# Changes at the interface between a nanobody and an IPExxxVDY family protein

## The starting interface

The starting design was a 124-residue nanobody (VHH) modelled against an IPExxxVDY family protein from Bacteroidota. Residues are numbered sequentially along each chain, without antibody numbering.

Target: MAKKLFLEGDFFEGYYLLGIVCGQPDYRLTHFINQNCGLNLKKYKNFSPQQEAASGFSWFHYPDEKRRTQYYFMQNKNGEKVILASLRKFDYLLLIYGNAFKGFLEELLADLRKTPYVVAVFELDLNKLKMGALFIEKNELHALEQLGRQNI

Starting design: QVQLQESGGGLVQTGGSLRLSCKASGRTFSILPMAWSRQAPGKQREFVASIRWFGGLAYYSGSVKGRFTVSRDNAKETVYLQMNDLKPEDSAVYYCAAGRFPLLSSNLDLYAYWGRGTQVTVSS

Backbone model:
């Protein structure tokens, strides 16, 4: 028998999406981001939103337990393929989830804008992103798969 | 590693109310989604409600929508289930669960940490 589920609340509250314009390869950019922003982004298996392994996008993750914040950093473009076509002008995307950000996002944006070779950084409105909820769900599931599941 | 302890169960008349609590402790309670499930004798464990750490986003099963409210107090590391207009079919052991990752889901297989449960009995 099919179960009916009812969703209540604002799906995007606590999530932030940044678009980054930078011509450097992922490994160089993440090195500089980690230095300049005090993050510890580490590379994991490529992100394949359509589950086609051959055409994935580079993908990095950092679970900052101290600040209770999750960071997902990824290529937006790989050749002719783009994760979020409406955001094609951005080379990289940084998805963030956390709730204790009094002044933190402003500080992060400033640090990212000072990062070597970064041309521009914009906060993107997830409410205007057609596939925003699915994009978030795919990233969170991808992260969970990298960590493995533990049975109780 | 998260340890969970439910409380607030008991015997209640049809139409009554109960509030369950689930205290979380351990290494990290940080950004984990929390869920309530229940299991009646002879039946499979079923999803009741889940709630995200921030923002109050929640899922409810159709059988409890409008009668139950899940909430959380992150400062107290506690999640609650307010159960109103209780019915005999709500009688079950109620379990609190936490995910290993921030993904909010009604799929109980995605929840890694479970409490020992608290009995709720609704009399006719």
């Amino acid at each position: 028998m099919a179960k009916k589920l009812f969703l209540e609340g604002d799906f995007f509250e606590g999530y932030y999406l940044l678009g980054i314009v930078c011509g450097q390869p992922d490994y160089r950019l993440t090195h500089f981001i980690n230095q300049n922003c005090g993050l510890n982004l580490k590379k994991y298996k490529n992100f394949s939103p359509q589950q086609e392994a051959a055409s994935g996008f580079s993908w990095f993750h950092y679970p900052d337990e101290k600040r209770r914040t999750q960071y997902y950093f990824m290529q937006n473009k790989n050749g002719e393929k783009v994760i979020l076509a409406s955001l094609r002008k951005f080379d990289y995307l940084l998805l963030i989830y956390g709730n204790a950000f009094k002044g933190f996002l402003e500080e992060l944006l400033a640090d990212l804008r000072k990062t070597p070779y970064v041309v521009a950084v914009f906060e993107l409105d997830l409410n205007k992103l057609k596939m925003g909820a699915l994009f978030i769900e795919k990233n969170e599931l991808h992260a969970l798969e990298q960590l493995g599941r533990q049975n109780i | 590693q998260v340890q969970l302890q439910e409380s607030g169960g008991g015997l209640v008349q049809t139409g009554g109310s109960l509030r369950l609590s689930c205290k979380a402790s351990g290494r990290t309670f940080s950004i984990l989604p929390m869920a309530w499930s229940r299991q009646a004798p002879g039946k499979q464990r079923e999803f009741v409600a889940s709630i995200r750490w921030f923002g109050g986003l929640a899922y409810y099963s159709g059988s409890v929508k409008g009668r139950f409210t899940v909430s959380r107090d992150n400062a107290k590391e506690t999640v609650y289930l307010q159960m109103n207009d209780l019915k005999p079919e709500d009688s079950a052991v109620y379990y609190c669960a936490a995910g290993r990752f921030p993904l909010l889901s009604s799929n109980l297989d995605l929840y890694a940490y479970w409490g020992r449960g608290t009995q709720v009995t609704v009399s006719s």

The nanobody's CDR2 and adjoining framework ran along the target's N-terminal strand, with backbone hydrogen bonds to target Lys4, Phe6 and Glu8. CDR1 lay against the target's sheet near Arg68, and CDR3 reached from that sheet to the helix carrying Glu140 and Leu144.

All structures and effects on binding described here were computed, and none was measured. Each mutant was built from, and compared with, the best design so far, called the reference.

## CDR2 and the target's N-terminal loop

The first mutant carried Arg52→Ala in CDR2. The arginine had hydrogen-bonded to the backbone of target Asp10, Phe11 and Glu13 and rested against Phe11, Tyr15 and Tyr97. The change was predicted to be strongly deleterious, and no reliable binding mode emerged. A methyl group cannot reach the loop's carbonyls, so an anchor was probably lost.

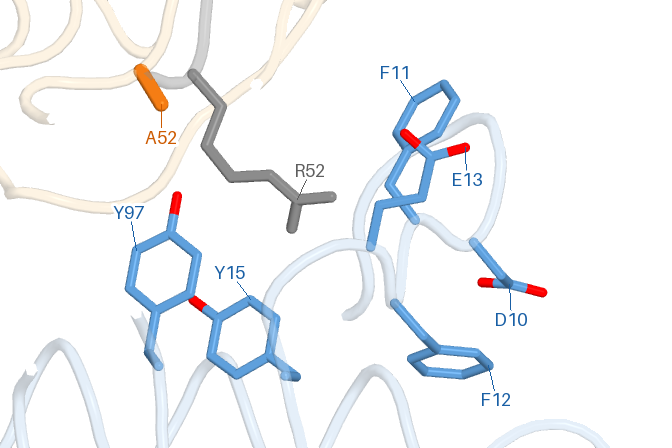
Arg52→Ala near target Asp10 to Glu13, Tyr15 and Tyr97, with the old side chain gray, the new one orange and target residues blue. In every panel, a dashed line is a polar contact in that particular model; the text follows the consensus of the predictions, so the two can differ.

Arg52→Tyr placed an aromatic ring at the same site, beside the target's loop and aromatic residues. The calculation strongly disfavored it, again leaving the nanobody's placement uncertain. Together with alanine, this suggested that bulk could not substitute for arginine's flexible reach and multiple hydrogen-bond donors. Arg52 was retained.

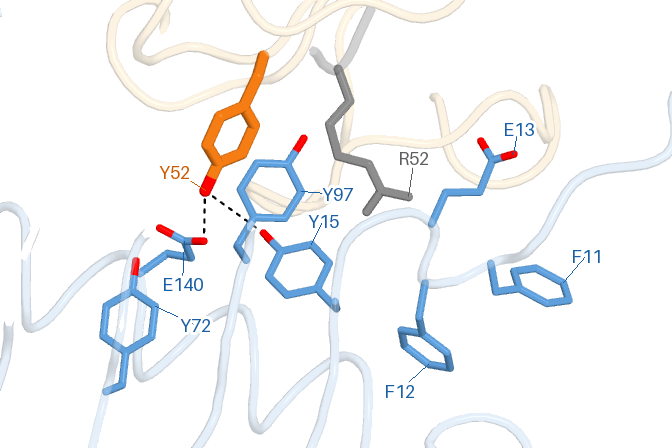
Arg52→Tyr with target Phe11, Glu13, Tyr15, Tyr97 and Glu140.

## CDR3, the target helix and the flanking loops

Phe101→Ile altered a CDR3 residue that touched target His61, Gln70, Tyr72, Glu140, Ala143, Leu144 and Leu147. This was expected to enhance affinity, and the mutant became the reference. Isoleucine kept only Glu140 and Leu144, but binder Pro102 now met target Glu140 and binder Leu103 met target Glu137. The smaller, branched side chain may have let the loop settle more closely along the helix.

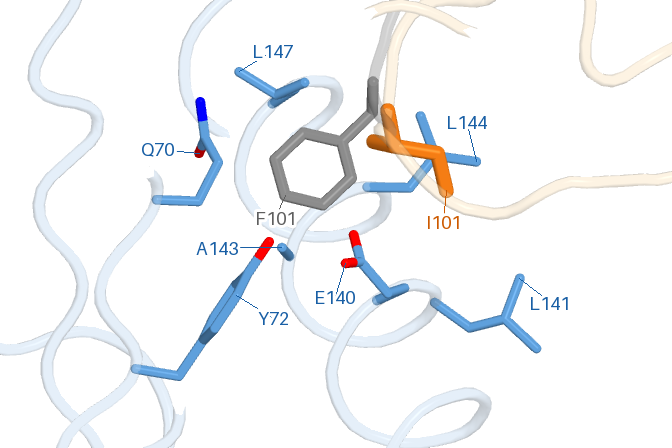
Phe101→Ile with target Gln70, Tyr72, Glu140, Leu144 and Leu147.

In Gly55→Asn/Pro102→Tyr, the CDR2 glycine had only grazed target Glu13, while the CDR3 proline lay against target Gln70, Tyr97 and Glu140. The pair was favored by the calculation and carried forward. Asn55 remained marginal at this stage. Tyr102 kept proline's partners and added a backbone hydrogen bond to Glu140, plausibly through the amide hydrogen that proline lacks. Binder Leu103 gained target Phe11 and Tyr15, although binder Arg52 and Phe54 lost hydrogen bonds to target Asp10 and Tyr97, respectively. Neither change was tested alone.

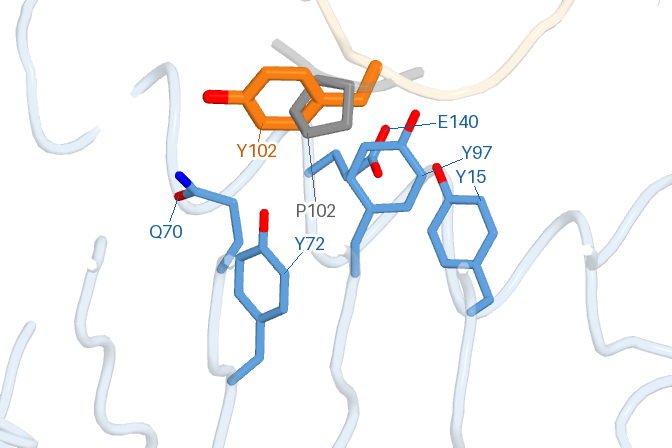
Pro102→Tyr with target Tyr15, Gln70, Tyr72, Tyr97 and Glu140.

Leu110→Gly removed a CDR3 side chain that only brushed target Glu137 and Leu141. Affinity was expected to fall sharply, and the complex could not be modelled with confidence. Such light contacts did not explain the effect; leucine may have supported the shape of CDR3, which glycine would loosen.

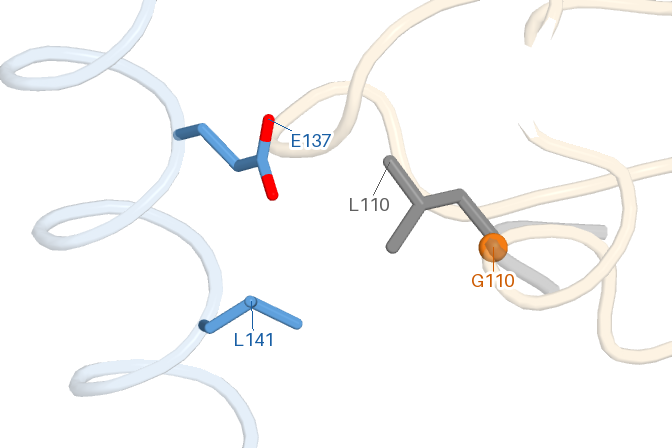
Leu110→Gly, superimposed on the reference pose, with target Glu137 and Leu141.

Tyr59→Trp/Leu104→Tyr enlarged a CDR2 residue resting on target Phe11 and a CDR3 residue at the fringe of target Leu7 and Phe11. The prediction was strongly deleterious, with no dependable arrangement of the chains. Crowding around Phe11 was a possible cause, though it could not be assigned to either change.

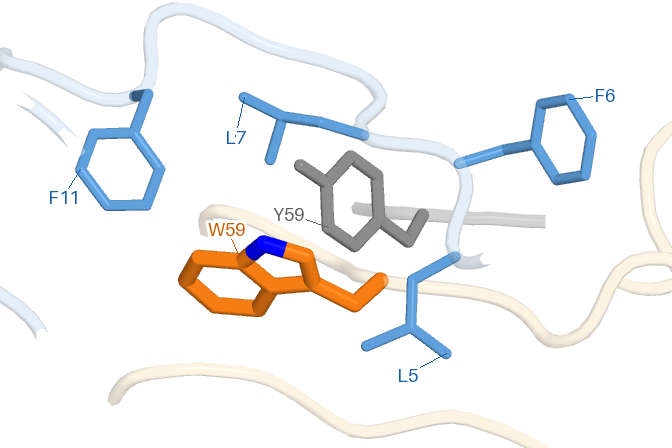
Tyr59→Trp with target Leu5, Phe6, Leu7 and Phe11.

Phe29→Tyr added a hydroxyl to a CDR1 residue that had no persistent contact with the target. It was predicted to be beneficial and was adopted into the reference. Tyr29 also stayed clear of the target, while binder Tyr102 gained a contact with the target's terminal Ile152. Any effect was presumably indirect, and the contacts offered no clear mechanism.

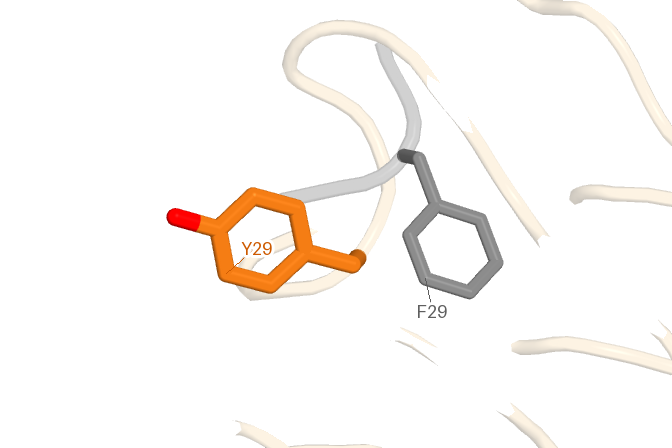
Phe29→Tyr, with no target residue close enough to be drawn.

Ile101→Phe/Leu110→Asp changed two CDR3 residues that both now lay against target Glu137 and Leu141, with Ile101 also touching Glu140. The calculation strongly disfavored the mutant and gave no trustworthy pose. Aspartate may have been repelled by the acidic helix, and phenylalanine reversed an earlier gain, so either could have contributed.

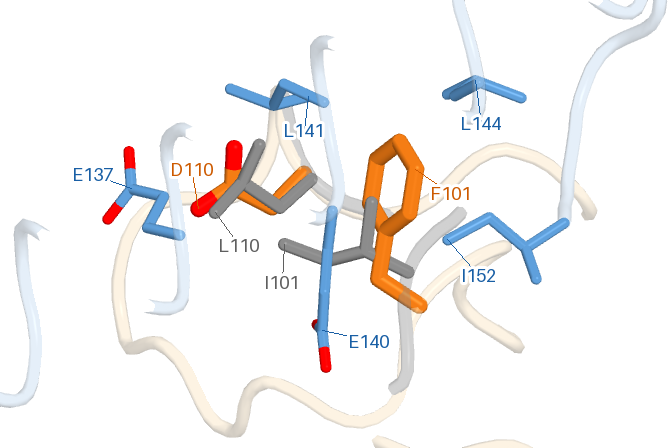
Ile101→Phe/Leu110→Asp, superimposed on the reference pose, with target Glu137, Glu140, Leu141, Leu144 and Ile152.

Arg100→Gly/Leu103→Phe also lay within CDR3. Arg100 had touched target Leu144 and hydrogen-bonded to the backbone of Gln150 and Ile152. Leu103 had sat among target Phe11, Tyr15, Ile136 and Glu137, with backbone hydrogen bonds to Tyr15 and Glu140. A large reduction in affinity was expected. Gly100 made only a backbone hydrogen bond to target Arg149, and binder Tyr102 and Tyr113 lost their contacts with target Ile152 and Gln150. Phe103 reached target Phe12 and Ala133 but left Glu137, and binder Arg52 lost its bond to target Phe11. A looser target tail, a crowded pocket or both may have been responsible.

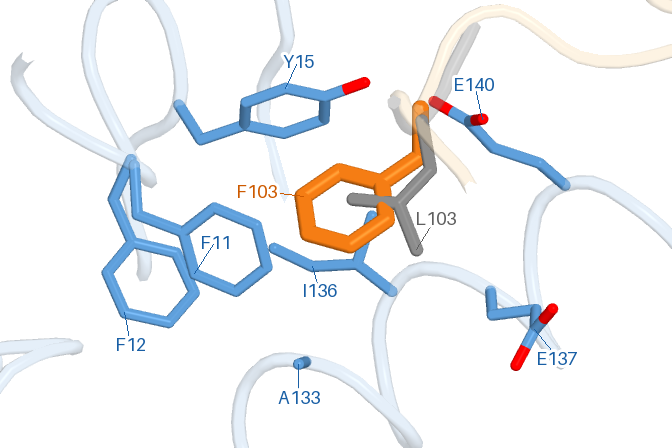
Leu103→Phe with target Phe11, Phe12, Tyr15, Ala133, Ile136, Glu137 and Glu140.

## The target's C-terminal tail and the hydrophobic patch around Phe11

Leu32→Ser shortened a CDR1 residue in contact with target Asn151. It was predicted to be neutral, and the reference was kept. Serine scarcely reached Asn151, and binder Ser30 and Phe54 lost their interactions with target Arg68 and Glu13. These peripheral contacts apparently contributed little.

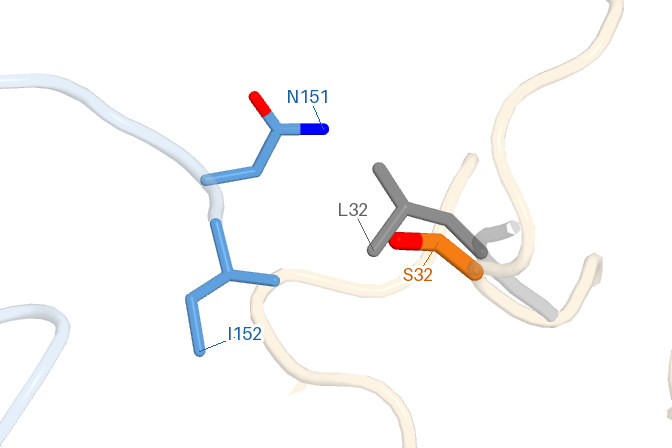
Leu32→Ser with target Asn151 and Ile152.

Asn55→Tyr replaced a CDR2 residue that by now leaned on target Glu13 and hydrogen-bonded to it. This was strongly disfavored by the calculation. The nanobody shifted, bringing Tyr55 against target Leu134, Glu137, Lys138 and Leu141. Binder Arg52 exchanged its bonds to the backbone of target Phe11 and Glu13 for a salt bridge with Glu140. Since glycine and asparagine had both been compatible with the original pose, the ring was probably too large for this site.

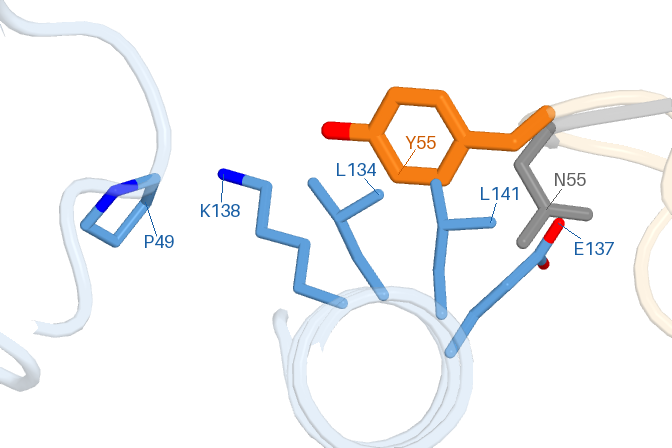
Asn55→Tyr, with the earlier binder overlaid on the mutant's pose, beside target Leu134, Glu137, Lys138 and Leu141.

Arg27→Gln removed a CDR1 charge that sat near the like-charged target Arg149 and hydrogen-bonded to the backbone of Ile152. Affinity was expected to remain about the same, so the change was not adopted. Glutamine made no lasting target contact, and relief of repulsion may have offset the lost bond.

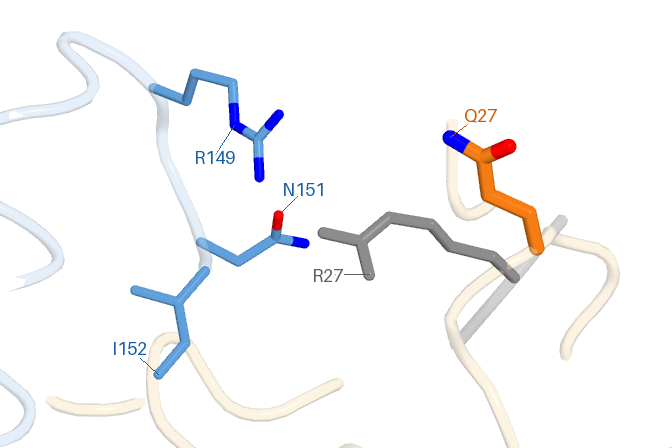
Arg27→Gln with target Arg149, Asn151 and Ile152.

Leu103→Lys put a charge into the CDR3 position bordered by target Phe11, Tyr15, Ile136 and Glu137. The change was predicted to be highly deleterious. Lysine formed a salt bridge with Glu137 and touched Phe11 and Ala133, but lost Ile136 and Tyr15, including the backbone hydrogen bond to the latter. Binder Ile101 also left target Glu137. The ion pair apparently could not repay the loss of leucine's fit in a largely hydrophobic pocket.

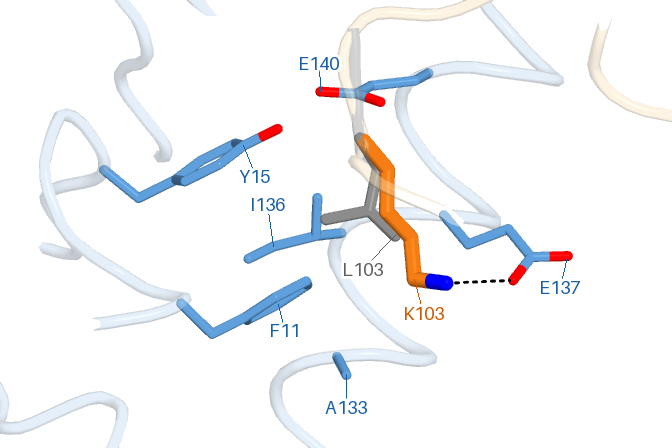
Leu103→Lys with target Phe11, Tyr15, Ala133, Ile136, Glu137 and Glu140.

Arg27→Trp returned to the CDR1 position beside target Arg149 and Ile152. It was expected to reduce affinity. Tryptophan found no stable partner, and binder Tyr102 and Phe54 lost contact with target Ile152 and Glu13. Because glutamine had been tolerated without arginine's hydrogen bond, the bulky ring was the likelier cause, perhaps by disturbing the target's tail.

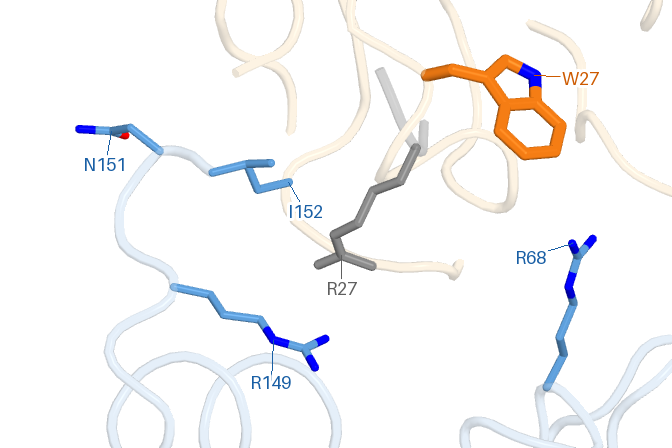
Arg27→Trp with target Arg68, Arg149, Asn151 and Ile152.

Leu110→Tyr enlarged the CDR3 residue lying against target Glu137 and Leu141. The calculation disfavored it by a wide margin. Tyrosine kept both partners and hydrogen-bonded to Glu137, but binder Ile101 lost that glutamate and binder Tyr102 lost target Ile152. Taken with the glycine mutant, this suggested that a medium-sized aliphatic side chain best held CDR3 in place.

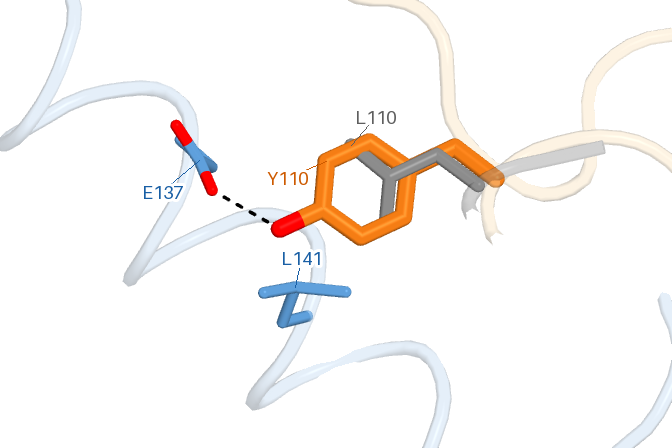
Leu110→Tyr with target Glu137 and Leu141.

Tyr59→Ala/Leu104→Trp trimmed the CDR2 tyrosine covering target Leu7 and Phe11 and enlarged the CDR3 leucine that skimmed Phe11. It was predicted to be strongly deleterious, and no well-defined complex was obtained. Both mutants of this pair had put an aromatic ring at position 104, making crowding there plausible, but the loss of Tyr59 could equally have explained them.

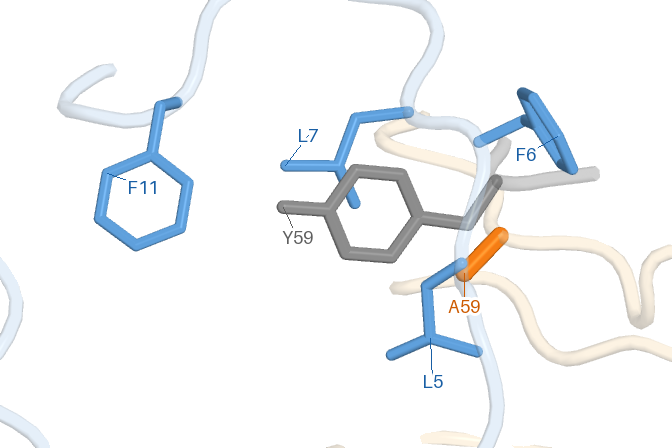
Tyr59→Ala with target Leu5, Phe6, Leu7 and Phe11.

## The final interface

The best design carried Phe29→Tyr/Gly55→Asn/Phe101→Ile/Pro102→Tyr. It was strongly favored over the starting design by the calculation, and its interface was modelled with confidence.

Final design: QVQLQESGGGLVQTGGSLRLSCKASGRTYSILPMAWSRQAPGKQREFVASIRWFNGLAYYSGSVKGRFTVSRDNAKETVYLQMNDLKPEDSAVYYCAAGRIYLLSSNLDLYAYWGRGTQVTVSS

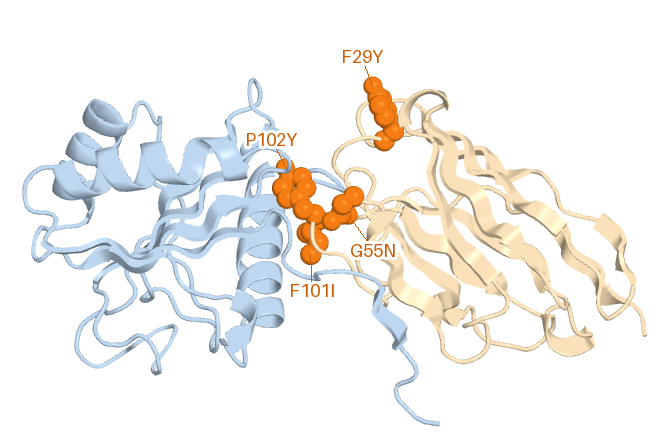
The final complex, with the target pale blue, the binder pale orange and side chains that differ from the start as orange spheres.

The predictions favored a binder that paired its backbone with the target's N-terminal strand through Ala58, Tyr60 and Gly62, and held the following loop with Arg52. Along the target helix, they favored medium-sized aliphatic side chains: binder Ile101 and Leu110 against target Glu137 and Leu141, and binder Leu103 between target Phe11, Tyr15 and Ile136. Binder Tyr102 bridged the target's sheet and helix, and was favored together with Asn55 beside target Glu13. Binder Arg100, Tyr59 and Leu104 appeared worth keeping, although they were changed only in pairs. In CDR1, Tyr29 was favored without touching the target, and positions 27 and 32 tolerated glutamine and serine.

The predictions argued against replacing binder Arg52, against glycine at 110, lysine at 103 and phenylalanine at 101, and against large rings at 27, 55 and 110. A new salt bridge or hydrogen bond to the acidic helix was not favored when it came at the expense of the surrounding fit.